The starting design is a 67-residue minibinder set against a winged helix-turn-helix domain-containing protein from Ramlibacter, possibly just one domain of it.

Target: MKTKHPTRVKLLDSDTGEVIDDGDMVYVPRRLRMKEGWFMAMQDGLAMLAKQPLRGESMRVLLYLMSEMEFENYVRPTHSEIAAALSMQRPNVTRAIRELRERKVLIDGEHGSLRLESSYGWKGKVKSLRDHQQVQQRECEQVARADAEAAMA

Starting binder: QILFFERKDDVSVMAFPDPNKPDYYTVVKIDLDEGEIIILDVDRSKLGPGLTLVVNIDGFETEIPFQ

Computed backbone of the complex, before any changes:
């Protein structure tokens, strides 16, 4: 049992609220972690992705990376690992990754890593997604303001 | 048949009799934010109509009425 608050079970009369049993109920607890291999997919993001004019190999690479995605959307496979897994030539993997980055489907993460852009899906806590999207929104607003100012010049 | 279901934010609680464990009533808390499932098999000998089972799991309290 982790250090979380202990489980408590009691029994009340539904009509009066009188406590019938407090703490003497027999129960058998189990705590399970959710099984691996899932992430939250965004329906609007999937629709946007389907409309992207991506090469077929780029879509294959993307699907593989989504299947291997770590918490907070980090993608760890190297170009060589992707090539081996998908039976692709390494230069074609590099080209696919470049296309995915150019279209902002993959974005930069910390320490030179890559992440799936969160509008397409999310692997992690919901609170962490909200925090990530708030930072991303502020960055997009700064870029849009700079572009508008440049266009006016 | 599911006899109880409740959701608040990222936490869901359901409760049902488990045909594979006839001496128990099963309460399941699903916490999507923490990525955990907590299962309690509660001895059903004291449960019955007109009673309410109150379960507190990790500070999350749920009241399960029996009809």
């Amino acid at each position: 049992m982790k250090t979380k608050h202990p489980t408590r079970v009691k029994l009340l009369d539904s009509d009066t609220g009188e406590v019938i049993d407090d703490g003497d109920m027999v129960y058998v607890p189990r705590r399970l972690r959710m099984k691996e291999g899932w992430f939250m997919a965004m329906q609007d993001g999937l629709a946007m992705l389907a409309k992207q004019p991506l090469r077929g190999e780029s879509m294959r690479v993307l699907l593989y990376l989504m299947s291997e995605m770590e918490f907070e959307n980090y993608v760890r496979p190297t170009h060589s690992e992707i090539a081996a897994a998908l039976s692709m030539q390494r230069p074609n993997v590099t080209r696919a990754i470049r296309e995915l980055r150019e279209r902002k489907v993959l974005i930069d993460g910390e320490h030179g890593s890559l992440r799936l852009e969160s509008s397409y899906g999310w692997k992690g806590k919901v609170k962490s997604l909200r925090d990530h999207q708030q930072v991303q929104q502020r960055e997009c607003e700064q870029v849009a303001r700079a572009d508008a100012e440049a266009a006016m010049a | 048949q599911i006899l109880f279901f409740e959701r608040k934010d990222d936490v869901s609680v359901m409760a049902f009799p488990d045909p594979n464990k006839p001496d128990y009533y099963t309460v399941v808390k699903i916490d999507l934010d923490e990525g955990e499932i907590i299962i309690l098999d509660v001895d059903r000998s004291k449960l019955g109509p007109g009673l309410t089972l109150v379960v507190n799991i990790d500070g999350f309290e749920t009241e399960i009425p029996f009809q």

The binder holds on mainly by pairing strands. Its fourth strand forms backbone hydrogen bonds along the target from Val26 to Met34, and its fifth does the same from target Arg8 to Ser14. Binder Leu40 rests against target Thr7, Tyr27 and Pro29, while binder Glu36 and Asp58 form salt bridges with target Arg31. All structures and effects here are computed, by comparing predicted interfaces, rather than measured.

## Position 57

What does Ile57Phe do on the fifth strand? The candidate is predicted to bind worse, and the parent sequence stays. Ile57 only grazes target Thr7, and with the ring in its place the binder cannot be positioned reliably. So faint a contact does little to explain why.

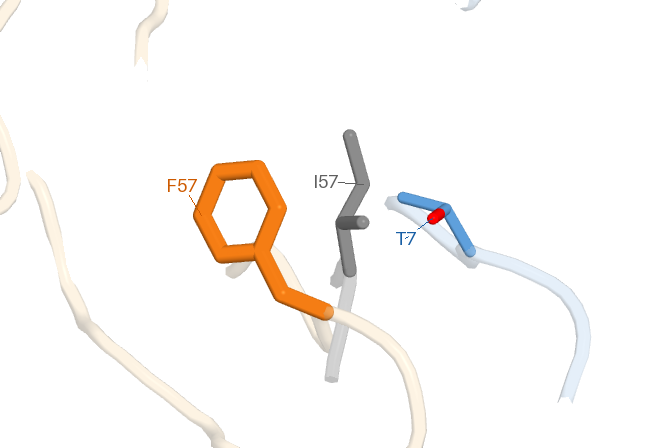
Ile57Phe beside target Thr7, with the old side chain gray, the new one orange and target residues blue. In every panel, a dashed line is a polar contact in that particular model; some don't hold up in repeat predictions, and the text doesn't count them.

## Around the fourth strand

How does Asp33Arg + Ile37Val + Lys46Arg + Gly50Ala fare? It comes out behind in the prediction and is dropped. In the parent sequence, Asp33 lies against target Lys125, Ile37 against target Met34, and Lys46 pairs with target Asp21, while Gly50 bonds to target Ser14. The candidate has no dependable placement. Arginine beside a lysine could be repelled, but no edit is isolated.

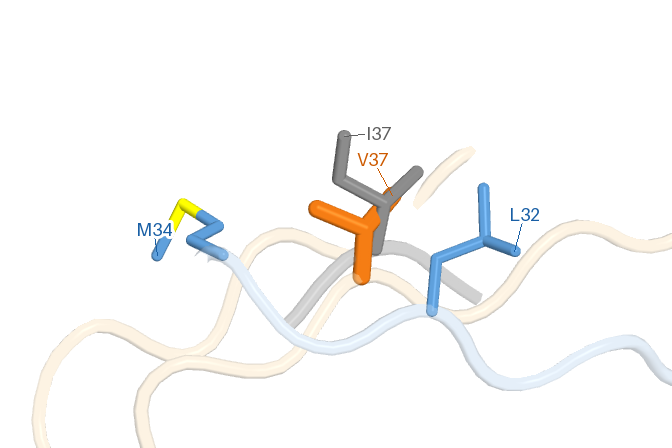
Ile37Val with target Leu32 and Met34.

## Loops and strands together

What follows from Pro17Leu + Glu34Lys + Val42Ile + Asn56Asp? This candidate is predicted to bind better and becomes the parent sequence. Val42 only brushes the target, whereas the larger Ile42 packs against target Val9 and Tyr27. Leu17 comes lightly into touch with target Gly56, Lys34 gives up the salt bridge to target Lys125, and Asp56 keeps the backbone bond to target Arg8.

Elsewhere, binder Gln1 gains a backbone bond to target Leu54, and binder Ile2 settles on target Ala50 and Met59. Fuller hydrophobic packing may explain the gain, though the edits share the credit.

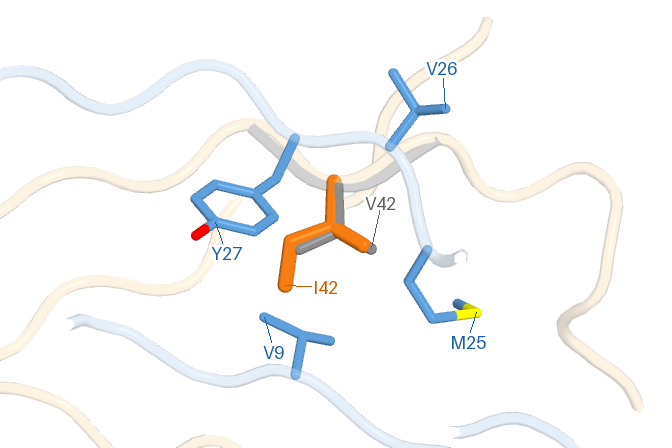
Val42Ile with target Val9, Met25, Val26 and Tyr27, the old binder laid onto the new pose.

## Polar positions

Does Arg7His + Asp18Asn + Thr52Ile + Asp58Ser help? It is far inferior by the score and is discarded. Arg7 normally lies on target Gln43, Thr52 hydrogen-bonds to target Ser14, and Asp18 and Asp58 form salt bridges with target Arg60 and Arg31. No trustworthy pose emerges. Removing those charges and a hydroxyl together plausibly costs too much polar pairing.

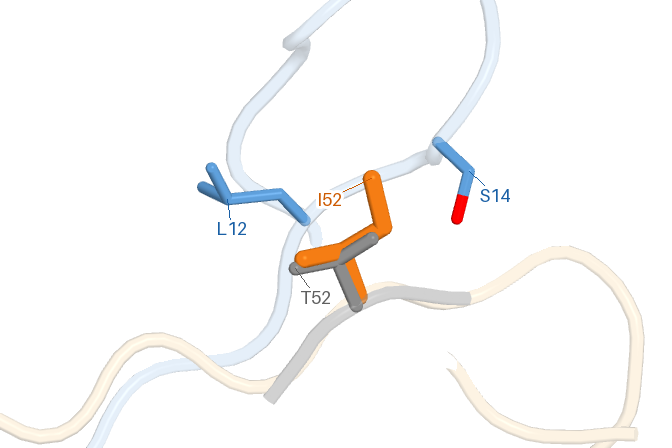
Thr52Ile with target Leu12 and Ser14, the variant laid onto the earlier design's pose.

## Position 41

What happens with Asp41Pro on the fourth strand? The edit is predicted to destabilize the complex, so Asp41 stays. Aspartate makes a backbone bond with target Val28 and a salt bridge with target Arg60. Proline, lacking both an amide hydrogen and a charge, makes neither and merely skims target Tyr27 and Val28. Those losses probably account for the result.

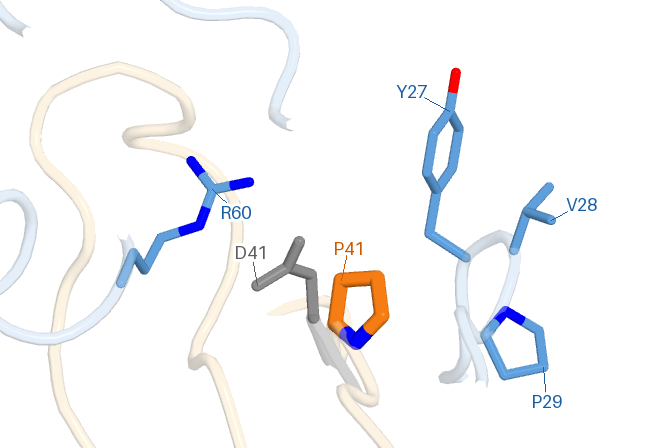
Asp41Pro with target Tyr27, Val28, Pro29 and Arg60.

## Position 21

And Lys21Met, in a loop? The candidate comes out ahead in the prediction and is carried forward. Lys21 presses on target Arg60, placing like charges together. Neutral methionine hardly touches the arginine, so the benefit seems to be relief from repulsion.

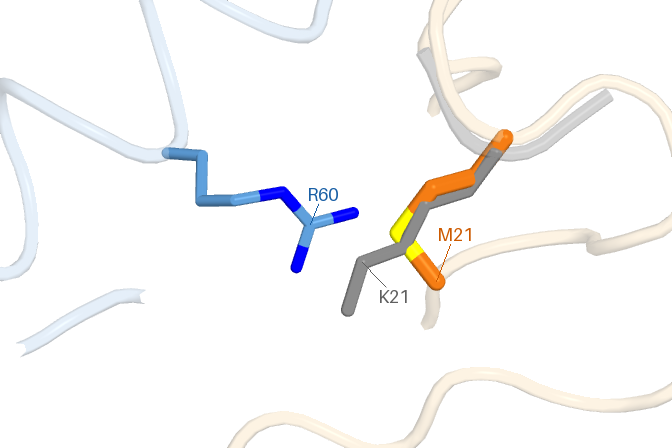
Lys21Met beside target Arg60.

## Position 53

How does the fifth strand take Leu53Gln? The candidate is predicted to bind far worse and is set aside. Leu53 lightly touches target Val9, Lys10, Leu11 and Met25, a mostly hydrophobic patch. With glutamine, the placement becomes uncertain. A polar amide may be poorly accommodated there, or the leucine may support the binder's own fold.

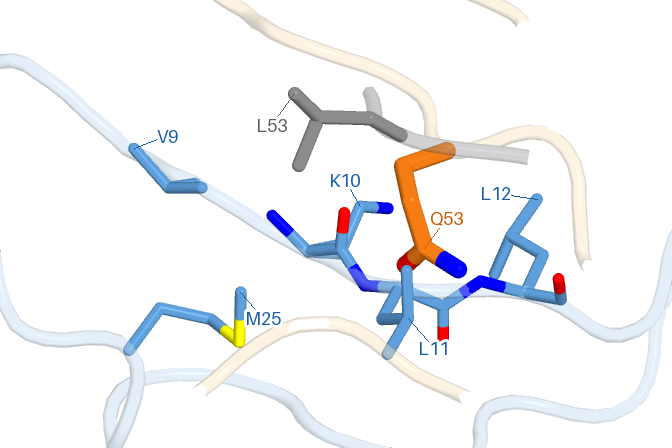
Leu53Gln with target Val9, Lys10, Leu11, Leu12 and Met25, the variant laid onto the earlier design's pose.

## Across the sheet

What about Phe16His + Tyr24His + Gly35Ala + Leu40Phe? It falls far behind in the prediction, leaving the parent sequence unchanged. Phe16 covers target Gly56, Met59, Arg60 and Leu63, and Leu40 sits on target Thr7, Tyr27 and Pro29. Gly35 bonds to the backbone of target Met34, while Tyr24 has no lasting contact. The candidate finds no reliable pose, perhaps because histidine is too polar at 16 or phenylalanine too bulky at 40.

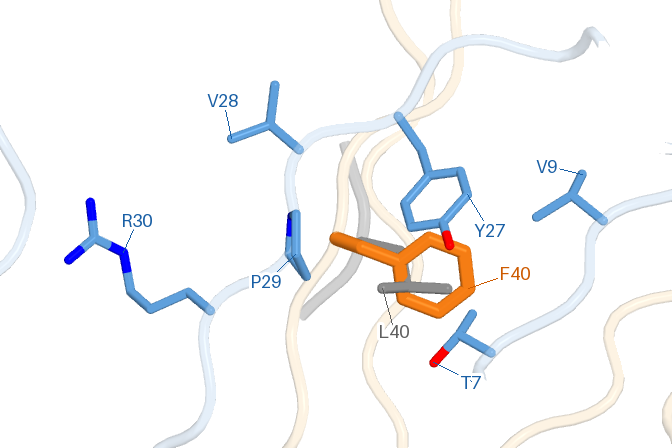
Leu40Phe with target Thr7, Tyr27 and Pro29, the variant laid onto the earlier design's pose.

## Position 14

Does Met14Phe matter on the second strand? The candidate is about level by the score, and methionine is kept. Phenylalanine retains the packing on target Met59 and reaches target Leu63, but binder Ile30 loses its contact with that leucine. One hydrophobic contact apparently replaces another.

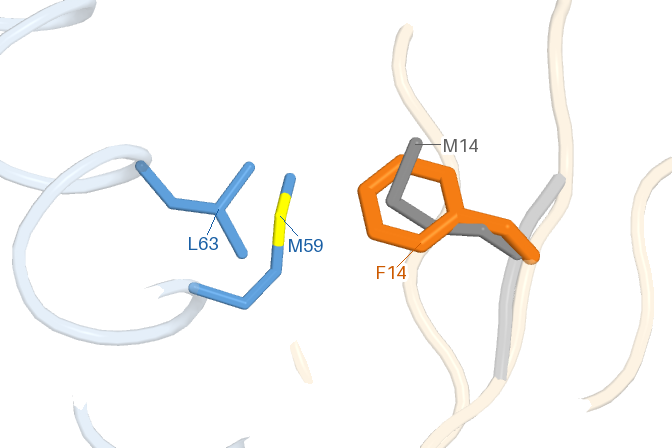
Met14Phe with target Met59 and Leu63.

## The paired strands

Where does Gly35Phe + Ile39Ala + Asp56Gln + Asp58Glu lead? It is predicted to destabilize the complex greatly and is not kept. Phe35 adds packing on target Trp38, Phe71 and Lys123, while Ala39 lies on target Arg30 and loses the isoleucine's contact with target Leu63. Gln56 and Glu58 preserve the old bonds.

The pose shifts, however, and binder Gln1 and Ile2 lose their hold on target Leu54, Ala50 and Met59. The new aromatic packing seems not to repay these losses.

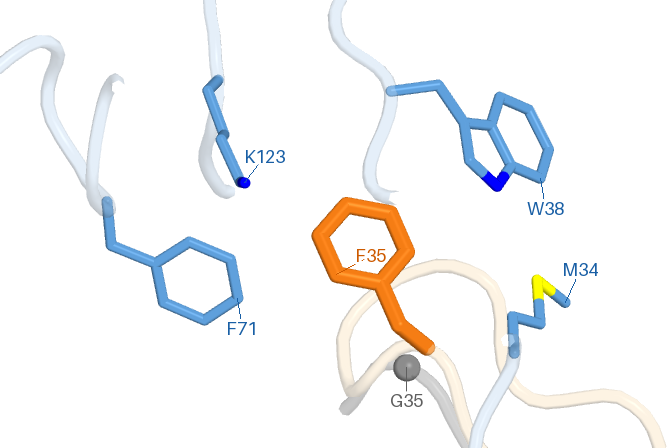
Gly35Phe with target Met34, Trp38, Phe71 and Lys123, the old binder laid onto the new pose.

## Positions 7, 21, 39 and 40

What is the effect of Arg7Lys + Met21Ser + Ile39Val + Leu40Glu? Predicted binding is much worse, and the parent sequence stands. Arg7 hydrogen-bonds to the backbone of target Gln43, Met21 grazes target Arg60, and Ile39 packs on target Leu63. The candidate cannot be placed with confidence. Putting a charge where Leu40 meets target Tyr27 and Pro29 is a plausible cause, though untested alone.

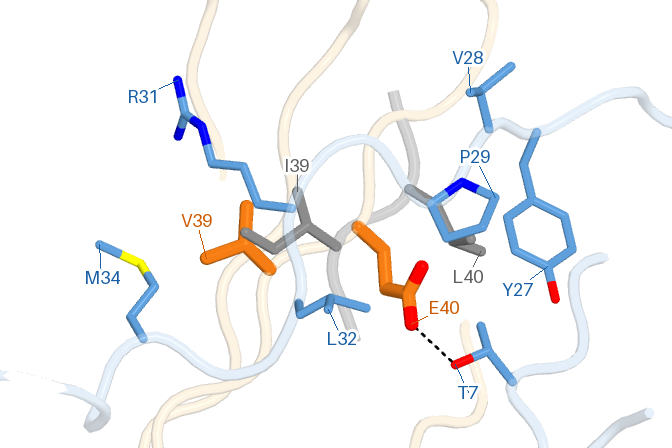
Leu40Glu + Ile39Val with target Thr7, Tyr27, Pro29, Arg31 and Leu32.

## Position 30

What does Ile30Thr change on the third strand? By the score the candidate is far inferior, so isoleucine remains. Ile30 spans target Leu46 and Leu63, whereas threonine reaches only Leu46, and binder Ile37 also loses its packing on target Leu32. A smaller, polar side chain probably leaves this hydrophobic cluster underfilled.

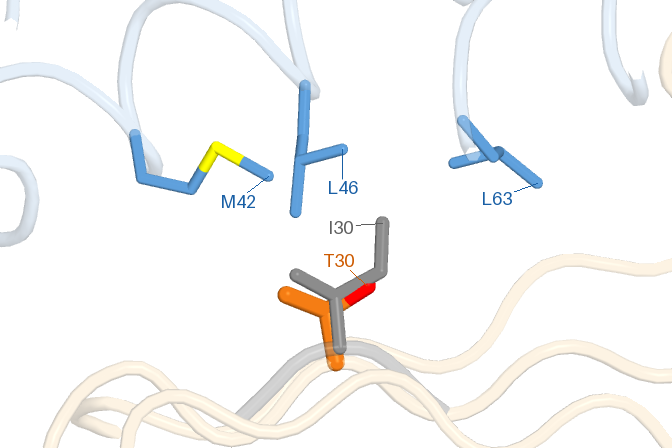
Ile30Thr with target Met42, Leu46 and Leu63.

## Position 58

What does Asp58Ser do alone? Predicted binding is essentially unchanged, and the edit is not adopted. Serine loses the salt bridge to target Arg31, and binder Glu36 loses its bridge to target Arg33. These pairs appear dispensable, which suggests that the earlier candidate containing Asp58Ser suffered mainly from its other edits.

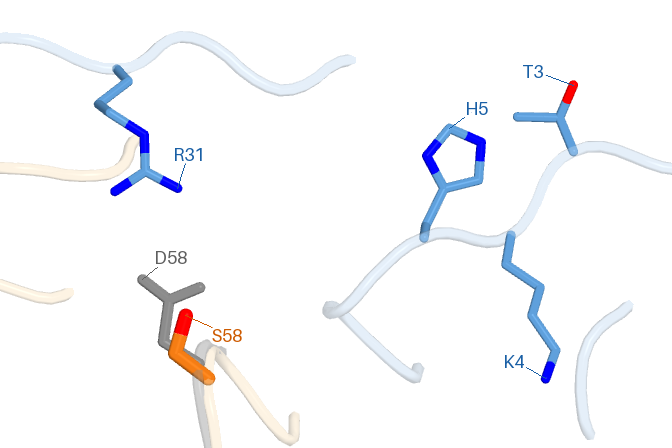
Asp58Ser with target Thr3, Lys4, His5 and Arg31.

## Position 2

How does Ile2Phe fare near the amino terminus? It comes out behind in the prediction and is dropped. Ile2 tucks against target Ala50 and Met59, but phenylalanine keeps no steady contact. The site seems to suit a branched aliphatic side chain better than a broad ring.

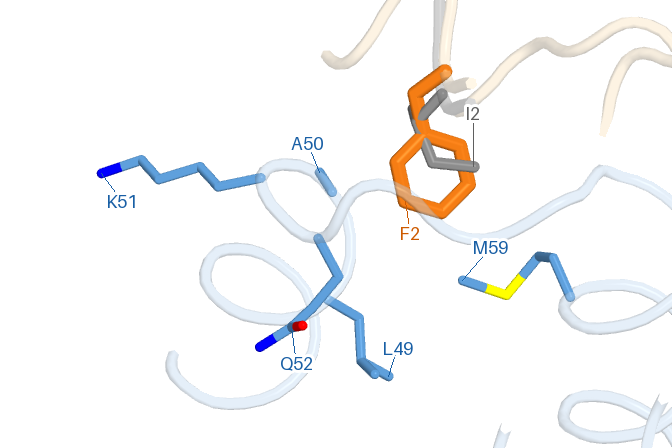
Ile2Phe with target Leu49, Ala50, Lys51, Gln52 and Met59.

## Position 14 again

What about Met14Glu? This candidate is predicted to bind far worse, so Met14 stays. Methionine packs on target Met59, and with glutamate no credible pose is found. Since phenylalanine is tolerated, the position appears to need hydrophobic character more than one exact shape.

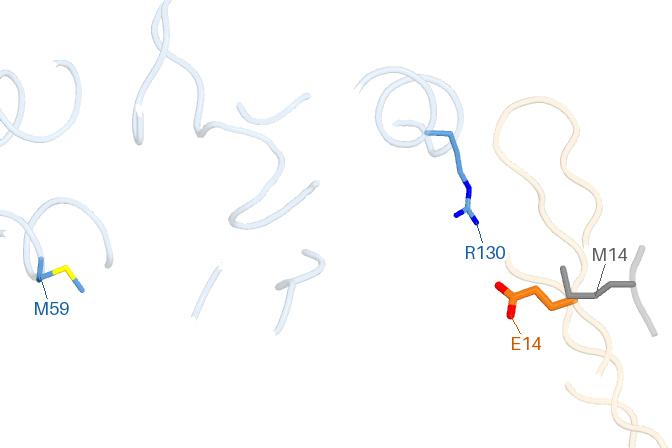
Met14Glu with target Met59 and Arg130.

## Position 19

What does Pro19Glu do in its loop? The edit is predicted to stabilize the complex and enters the parent sequence. Proline only brushes target Arg55, Gly56 and Glu57, while glutamate forms a salt bridge with Arg55. That attraction seems to outweigh both the nearby like charge of target Glu57 and the loss of binder Asn20's hydrogen bond to target Asn92.

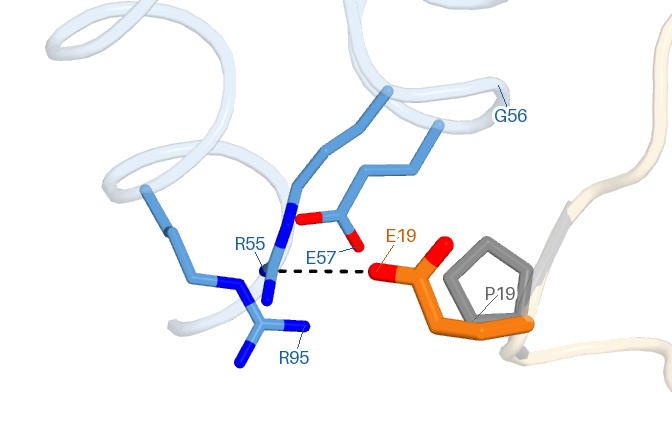
Pro19Glu with target Arg55, Gly56, Glu57 and Arg95.

## Position 19 again

And Glu19His? The candidate is inferior by the score, and glutamate is retained. Histidine loses the bridge to target Arg55 and only grazes target Glu57. Binder Asn20 trades its bond with target Glu57 for the earlier one with target Asn92. Both comparisons at 19 point to the negative charge as the useful feature.

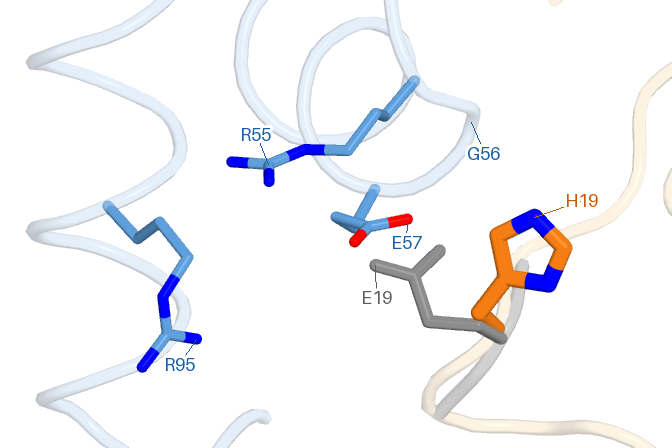
Glu19His with target Arg55, Gly56, Glu57 and Arg95.

## Positions 5, 18, 28 and 52

How does Phe5Tyr + Asp18Glu + Val28Ala + Thr52Ser compare? It lands far behind in the prediction and is discarded. Tyr5 still packs on target Leu46, Ala47 and Ala50, Glu18 still pairs with target Arg60, and Ser52 still bonds to target Ser14. Ala28 does loosen the valine's packing on target Leu63, but the contacts do not fully explain so large a drop.

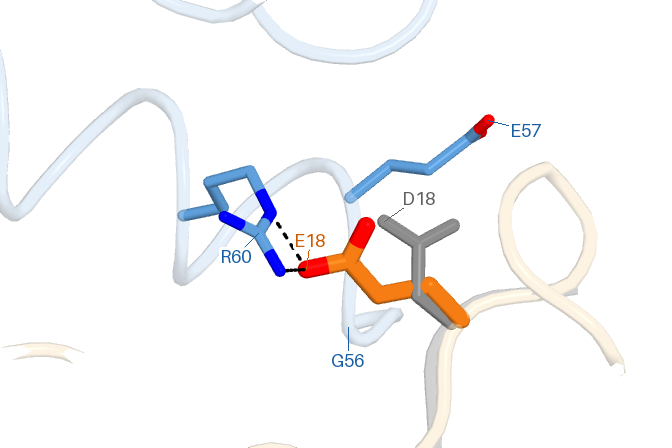
Asp18Glu with target Gly56, Glu57 and Arg60.

## What the target wants

The best design carries Pro17Leu + Pro19Glu + Lys21Met + Glu34Lys + Val42Ile + Asn56Asp. It is predicted to bind far better than the start, with a confidently modelled interface.

Final binder: QILFFERKDDVSVMAFLDENMPDYYTVVKIDLDKGEIIILDIDRSKLGPGLTLVVDIDGFETEIPFQ

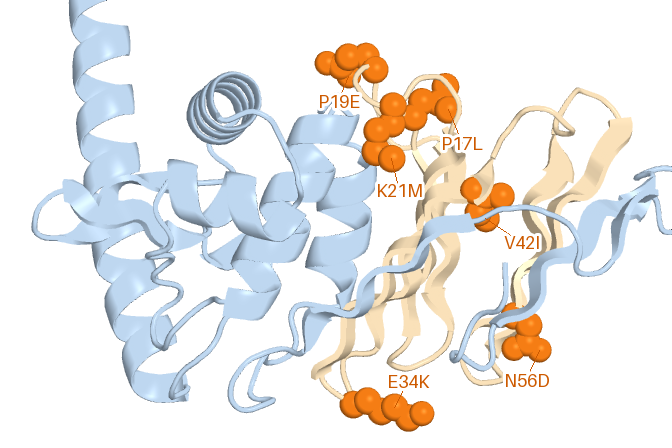
The final complex, with the target pale blue, the binder pale orange and side chains that differ from the start as orange spheres.

The predictions favor intact backbone pairing along the binder's fourth and fifth strands, lined by hydrophobic Leu40, Ile42 and Leu53. They also favor nonpolar cover for target Leu46, Ala50, Met59 and Leu63: isoleucine at binder positions 2 and 30, and methionine or phenylalanine at 14. Binder Phe5, Phe16 and Val28 share that surface, though none is tested alone.

Around target Arg55 and Arg60, the predictions favor acidic binder residues at 19 and 41 and a neutral one at 21, while the charge at 58 appears optional. They weigh against proline at 41, aromatic rings at 2 and 57, lysine beside target Arg60, and polar or charged side chains at binder positions 14, 30 and 53.